Researcher: The target is a DUF192 domain-containing protein from Pseudomonadaceae.

Target sequence: MSAPIRPVQVWRGDRLLVELQLFRAFSPWQRARGLLGRPSPGALQGHWLQPCNAVHSWFMGYAIDLLFLDASGRVIKRVVALQPWRMAACRHARSVIELAAGEARRLSIEEGDLCLSAP

Starting minibinder: GEEEEEAYIEMVAEFTRKNPKALLKILEKNEDEDDVVLELIEILETYANGKEPDKKKLEAFLRGFHPV

In silico complex, binder last:
């Protein structure tokens, strides 16, 4: 059984930028599975890996956008279009949001933005 | 549950052991140089030199080394 998909709001100061629908990969086996064998996420969709501070795209067939978050949900590193057979990490990150390649730019999500899960 | 995580860890561990030089070549294209990337390079260099990395350290690294 997969973890539930939850809305996640992205804020810049007092301004709501966008609401994402993220699959929460919060168990070790969900994180070990990741996107392996799955199609790229659609618009406004993605995965939220927690705890997580490093990912790899080994065996992947498509690029992915990454947002590394600190413990408060603040974006501290953005990686655009991580190509297959690469890895990315952020030592201080506590979680990672994965979006389809190009989505982070299309949605104008930047380092410093705050990602909050709605209750 | 735990069986899926262990299967992942075993698969990736075997892949790194069998392909260290190929993976090192792939990592030359990696632009991210965070400490985690450097730790993987050290593991791969150990294998490429015909040696075995510390098994407990390898397993701990792989548990934090998630597919996207």
């Amino acid at each position: 059984m997969s973890a539930p998909i939850r809305p996640v709001q992205v804020w810049r100061g007092d301004r709501l930028l966008v609401e994402l629908q993220l699959f929460r990969a919060f168990s070790p086996w969900q994180r070990a599975r990741g996107l392996l064998g799955r199609p790229s996420p659609g618009a406004l969709q993605g995965h939220w890996l927690q705890p997580c501070n490093a990912v790899h795209s080994w065996f992947m067939g498509y690029a992915i956008d990454l947002l590394f978050l600190d413990a408060s949900g603040r974006v501290i590193k953005r990686v655009v279009a991580l190509q297959p057979w690469r890895m990315a990490a952020c030592r201080h990150a506590r979680s990672v949001i994965e979006l389809a390649a190009g989505e982070a730019r299309r949605l104008s999500i930047e380092e410093g933005d705050l990602c909050l899960s709605a209750p | 549950g735990e069986e899926e995580e262990e299967a992942y860890i075993e698969m990736v561990a075997e892949f790194t052991r069998k392909n260290p030089k190929a993976l090192l070549k792939i990592l030359e294209k990696n632009e991210d140089e965070d400490d985690v990337v450097l730790e993987l390079i050290e593991i791969l260099e150990t294998y490429a030199n015909g040696k075995e990395p510390d098994k407990k350290k390898l397993e701990a690294f792989l548990r934090g080394f998630h597919p996207v």

Modeller: All structures and outcomes here are computed, not measured.

Researcher: In the starting binder, our reference, Gly1 grazes target Trp29, and Phe15 sits against target Trp58, Phe59 and Trp85. How does G1A+F15Y affect the bound state?

Modeller: It is predicted to be greatly destabilised, with no reliable pose. Tyrosine's hydroxyl may suit that aromatic patch poorly, though G1A could contribute.

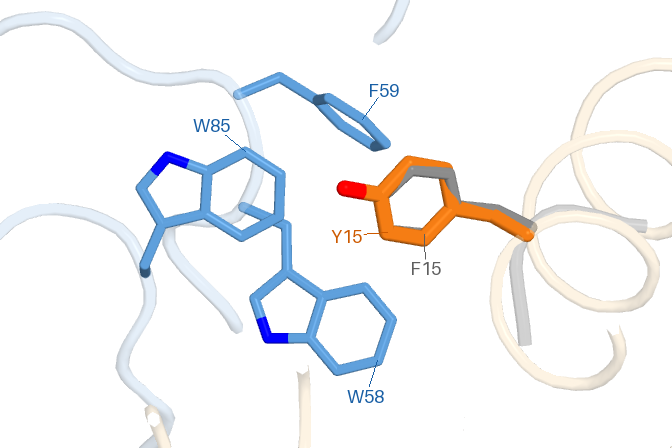
F15Y beside target Trp58, Phe59 and Trp85, with the old side chain gray, the new orange and target residues blue. Here and below, any dashes link polar atoms that lie close in one sampled model; the text goes by what most predictions agree on, which may be fewer bonds.

Researcher: Binder His66 touches target Arg31 and Cys52, and its backbone pairs with target His56. Could F15M+H66E cost some grip?

Modeller: Yes, the modelled grip loosens. Glu66 gains a salt bridge to target Arg31 and a backbone bond to target Ala54, but Met15 keeps only target Trp85. Losing the phenyl ring may outweigh those gains.

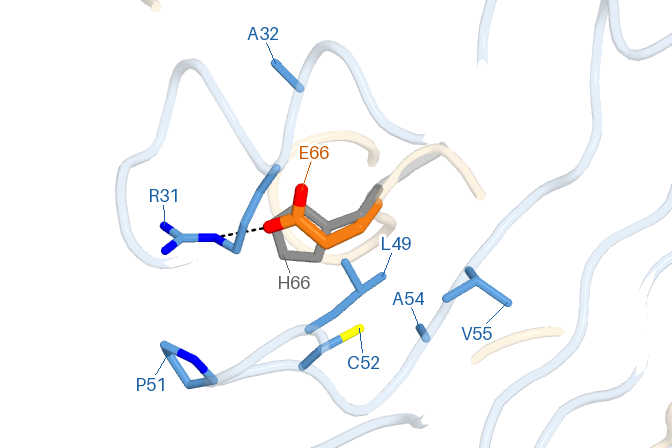
H66E near target Arg31, Cys52 and Ala54.

Researcher: Binder Lys29 leans on target Arg86, and binder Asp35 forms a salt bridge with target Arg91. Tell me plainly whether K29Q+D35E helps or harms.

Modeller: Neither, really, by prediction. Gln29 hydrogen-bonds to target Arg86, and Glu35 keeps the bridge, so either acid seems to serve.

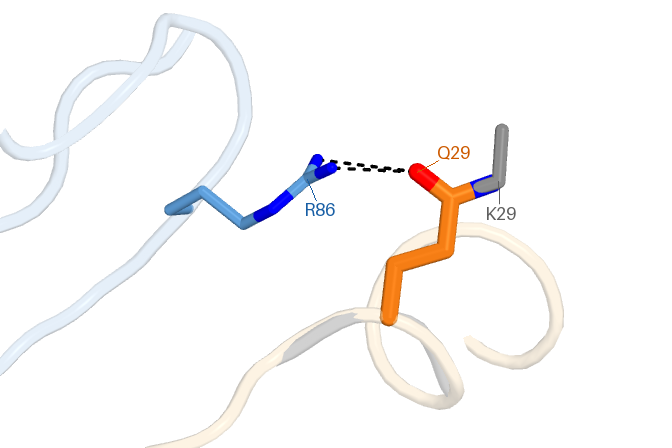
K29Q beside target Arg86.

Researcher: At the same Lys29 and His66, summarise the binding consequence of K29T+H66Y.

Modeller: Reduced predicted binding. Thr29 hydrogen-bonds to target Arg86 but no longer rests against it. Tyr66 hydrogen-bonds to target Arg31 and reaches target Ala32 and Ala54. These contacts don't explain the decline.

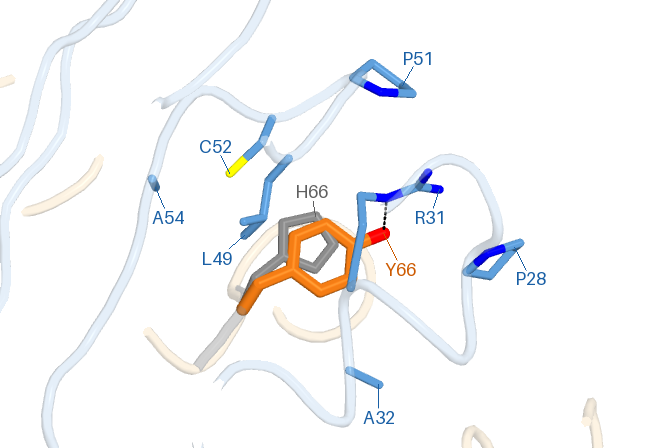
H66Y near target Arg31, Ala32 and Cys52.

Researcher: Binder Asn30 touches target Arg86 and Met87, bonding to the latter's backbone. Binder Val36, in the second helix, meets target Ala54 and Ala89. What does N30D+V36P do to the bound state?

Modeller: It is severely destabilised in the prediction, leaving no dependable pose. Aspartate lacks asparagine's side-chain hydrogen-bond donor, and proline may distort the helix. Either could be responsible.

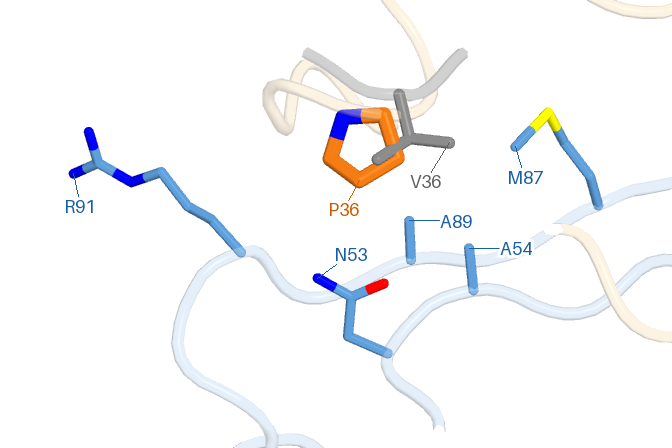
V36P near target Ala54, Ala89 and Arg91.

Researcher: Binder Leu23 lies against target Trp58, and binder Val37 against target Met87. Could L23R+V37A weaken the hold?

Modeller: Yes, the predicted hold weakens drastically, and no convincing complex emerges. Putting charge on one hydrophobic contact while shrinking another probably undermines this face.

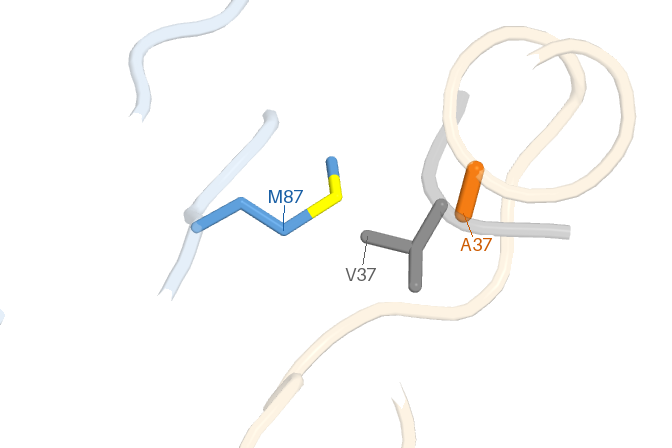
V37A beside target Met87.

Researcher: Binder Glu5 touches target Pro28, while Pro67, in the binder's terminal strand, contacts target Ala32 and Leu36. Does E5M+P67I help or harm?

Modeller: It harms predicted binding greatly, and placement becomes uncertain. Proline's rigidity may position the tail, but E5M's share is unknown.

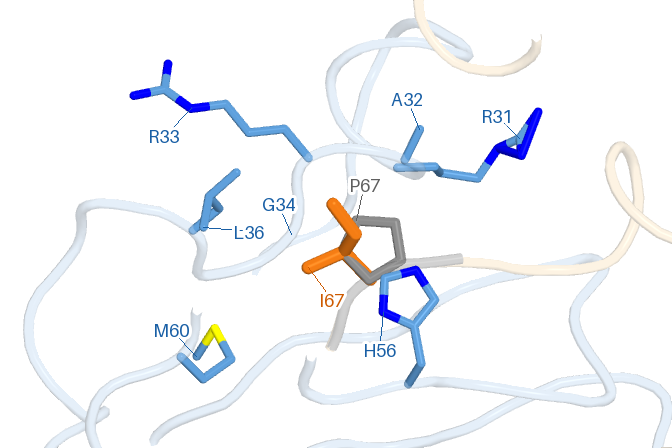
P67I near target Ala32, Leu36 and His56.

Researcher: Binder Val68 nestles among target Val55, Ser57, Met60 and Ile64, with backbone bonds to target Leu35 and His56. What follows from changing it alongside Asn30, in N30I+V68H?

Modeller: Much weaker predicted binding, without a trustworthy pose. Histidine may be too large and polar for that pocket, and isoleucine cannot make Asn30's side-chain hydrogen bond.

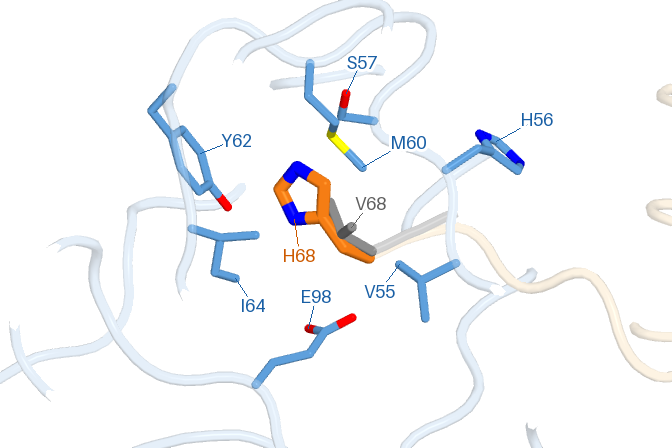
V68H among target Val55, Ser57, Met60 and Ile64.

Researcher: Back to Gly1, by target Trp29, and Val36, on the two target alanines. How would you characterise the bound state with G1F+V36L?

Modeller: Destabilised, in the model. Phe1 finds no lasting contact. Leu36 keeps target Ala89 but trades target Ala54 for Asn53 and Arg91, while binder Leu27 leaves target Met87. The longer side chain may nudge the helices out of place.

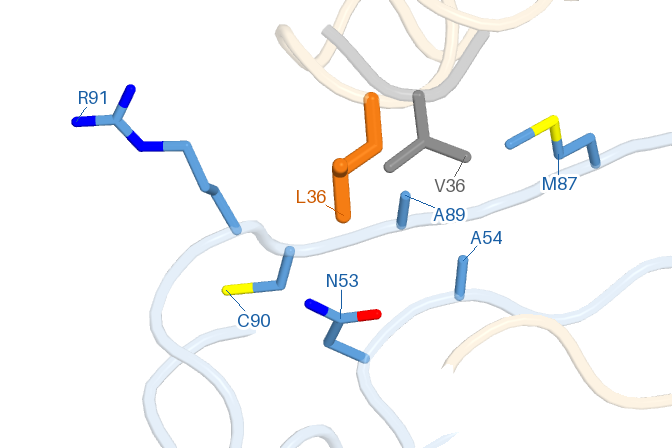
V36L near target Asn53, Ala54, Ala89 and Arg91.

Researcher: Binder Tyr8 rests on target Ala32 and hydrogen-bonds to target His56. Could Y8E+L27A, which also changes that leucine on target Met87, loosen the grip?

Modeller: Yes, it is expected to loosen. Glu8 has no consistent partner, Ala27 only brushes target Met87, and binder Asp32 loses target Ala88 and Ala89. Binder Phe65 gains target Ala54 and Val55, apparently too little to replace the lost packing.

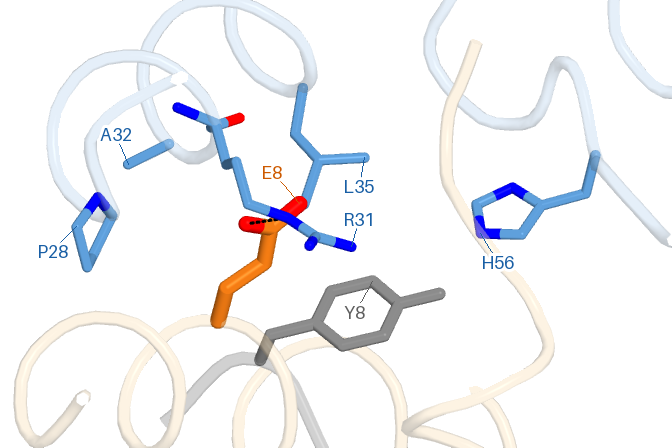
Y8E near target Ala32 and His56.

Researcher: Binder Met11 has no regular target contact, while binder Leu40 touches target Trp58 and Met87. Is M11E+L40A a help or a harm?

Modeller: A clear help, as predicted, so this design becomes the reference. Glu11 stays off the target, and Ala40 keeps only target Met87. Binder Leu23, Leu27 and Val36 pick up target Trp85, Arg86 and Arg91 respectively, though other contacts go, including binder Phe65 with target Trp58. Alanine may let the helices settle differently, but neither mutation is tested alone.

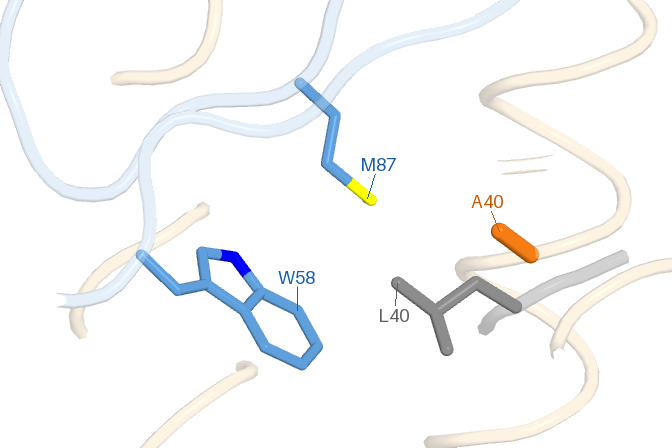
L40A beside target Trp58 and Met87.

Researcher: In this reference, binder Ile41 touches target Met87, and Val68 occupies its pocket. Summarise the effect of I41Y+V68R.

Modeller: Predicted binding drops, so neither mutation is kept. Tyr41 makes no stable contact. Arg68 forms a salt bridge with target Glu98 but gives up the pocket and its backbone bonds, and binder His66 unpairs from target His56. As with histidine, a large polar residue here seems to unseat the tail.

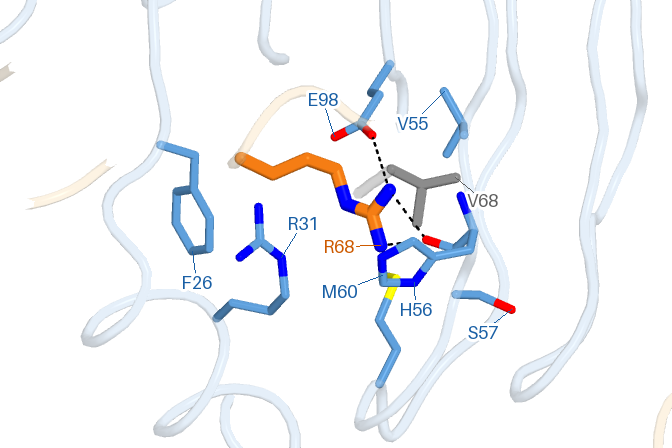
V68R near target Val55, His56 and Glu98, with the old binder laid onto the new pose.

Researcher: Binder Val12 skims target Trp58, and binder Gly64 skims target Asn53 and Ala54. How does the bound state respond to V12P+G64N?

Modeller: It is strongly destabilised in the model, with no credible pose. Proline probably disrupts the first helix, and glycine's flexibility may matter just before the strand.

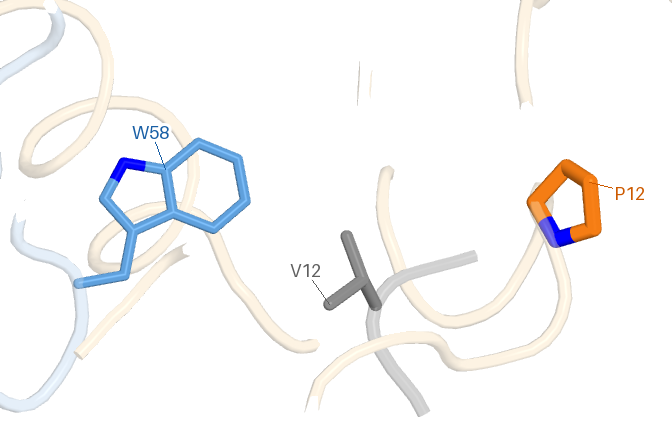
V12P near target Trp58, with the variant laid onto the earlier design's pose.

Researcher: Binder Leu27 now touches target Arg86 and Met87. Binder Asp32 forms a salt bridge with target Lys77 and rests on target Ala88. Could L27I+D32S cost grip?

Modeller: Yes, the computed grip loosens sharply, and the pose is unresolved. Serine removes the charge pairing, and isoleucine's earlier branching may fit the helix packing poorly.

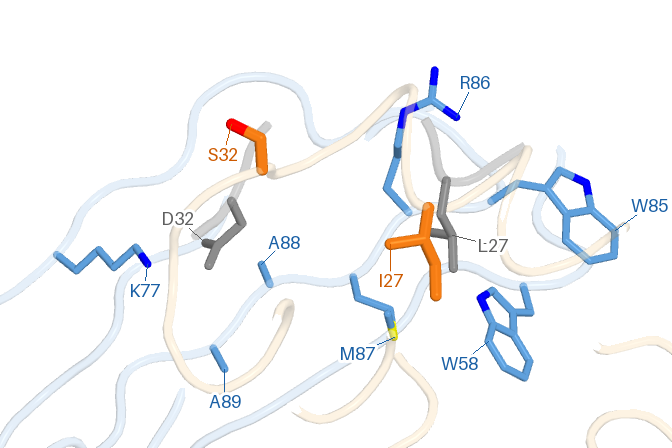
D32S and L27I near target Lys77, Arg86 and Met87, with the variant laid onto the earlier design's pose.

Researcher: Binder Glu4 touches target Trp29. His66 contacts target Arg31 and Cys52, with backbone bonds to target Ala54 and His56. Does E4A+H66R help or harm?

Modeller: Neither, in the prediction, so the reference stands. Ala4 still meets target Trp29. Arg66 brings like charge near target Arg31 but keeps the backbone bonds. Glutamate and tyrosine keep them too, which suggests this pairing tolerates varied side chains, although those designs fare worse with their accompanying mutations.

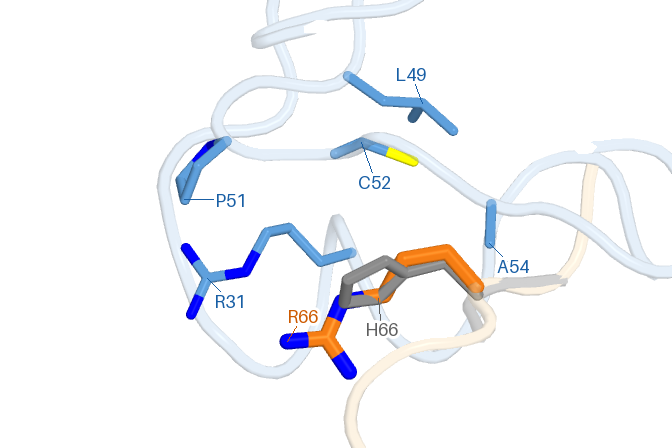
H66R near target Arg31, Cys52 and Ala54.

Researcher: Binder Thr16 only just reaches target Trp58, and binder Tyr47 has no persistent target contact. What is the binding consequence of T16L+Y47W?

Modeller: Greatly enhanced predicted binding, making this the reference. Leu16 packs against target Trp58, and binder Tyr8 gains target Trp29, although binder Leu23 leaves target Trp85, and binder Leu27 and Asn30 leave target Arg86. Leucine plausibly covers the indole better and favors the helix. Trp47 stays off the target but could contribute through the fold.

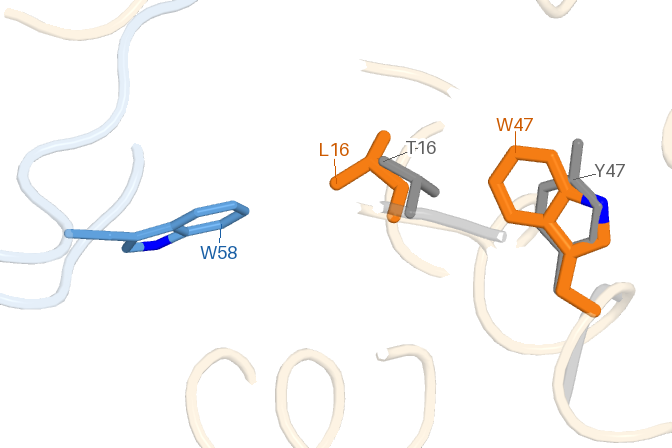
T16L and Y47W with target Trp58, the old binder laid onto the new pose.

Researcher: Which design is best overall?

Modeller: The one carrying M11E+T16L+L40A+Y47W. It is predicted to bind far better than the start, with a confidently modelled interface.

Final sequence: GEEEEEAYIEEVAEFLRKNPKALLKILEKNEDEDDVVLEAIEILETWANGKEPDKKKLEAFLRGFHPV

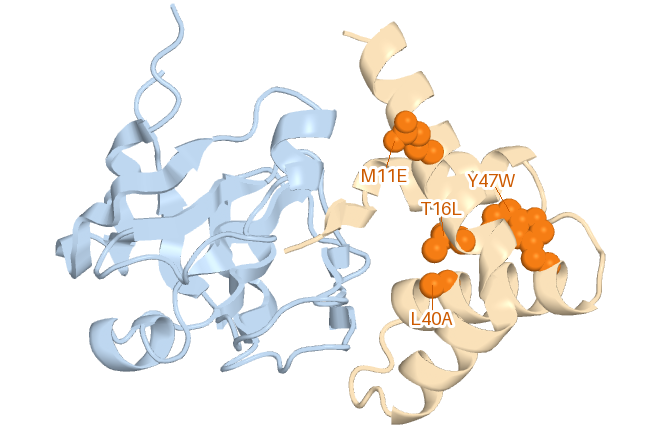
The whole final complex, with the target pale blue, the binder pale orange and side chains that differ from the start as orange spheres.

Researcher: What does this target want from a binder?

Modeller: Since mutations come in pairs, individual preferences are inferences. The predictions favor hydrophobic cover for the target's Trp58, Phe59 and Trp85, supplied by binder Phe15, Leu16 and Ile26, with aromatic Tyr8 against target Trp29 and Ala32. Compact binder residues, Val36, Val37 and Ala40, suit the surface around target Met87 and Ala89.

They also favor acids facing the target's basic residues: binder Glu31 with Arg86, Asp32 with Lys77, and aspartate or glutamate at binder position 35 with Arg91. The binder's tail should pair its backbone with target Ala54 and His56, keeping Phe65, Pro67 and a small hydrophobic Val68.

They argue against helical prolines at binder positions 12 and 36, large polar residues at 68, and replacing Phe15, Leu27 or Asn30. A new salt bridge does not appear to repay lost hydrophobic packing or backbone pairing.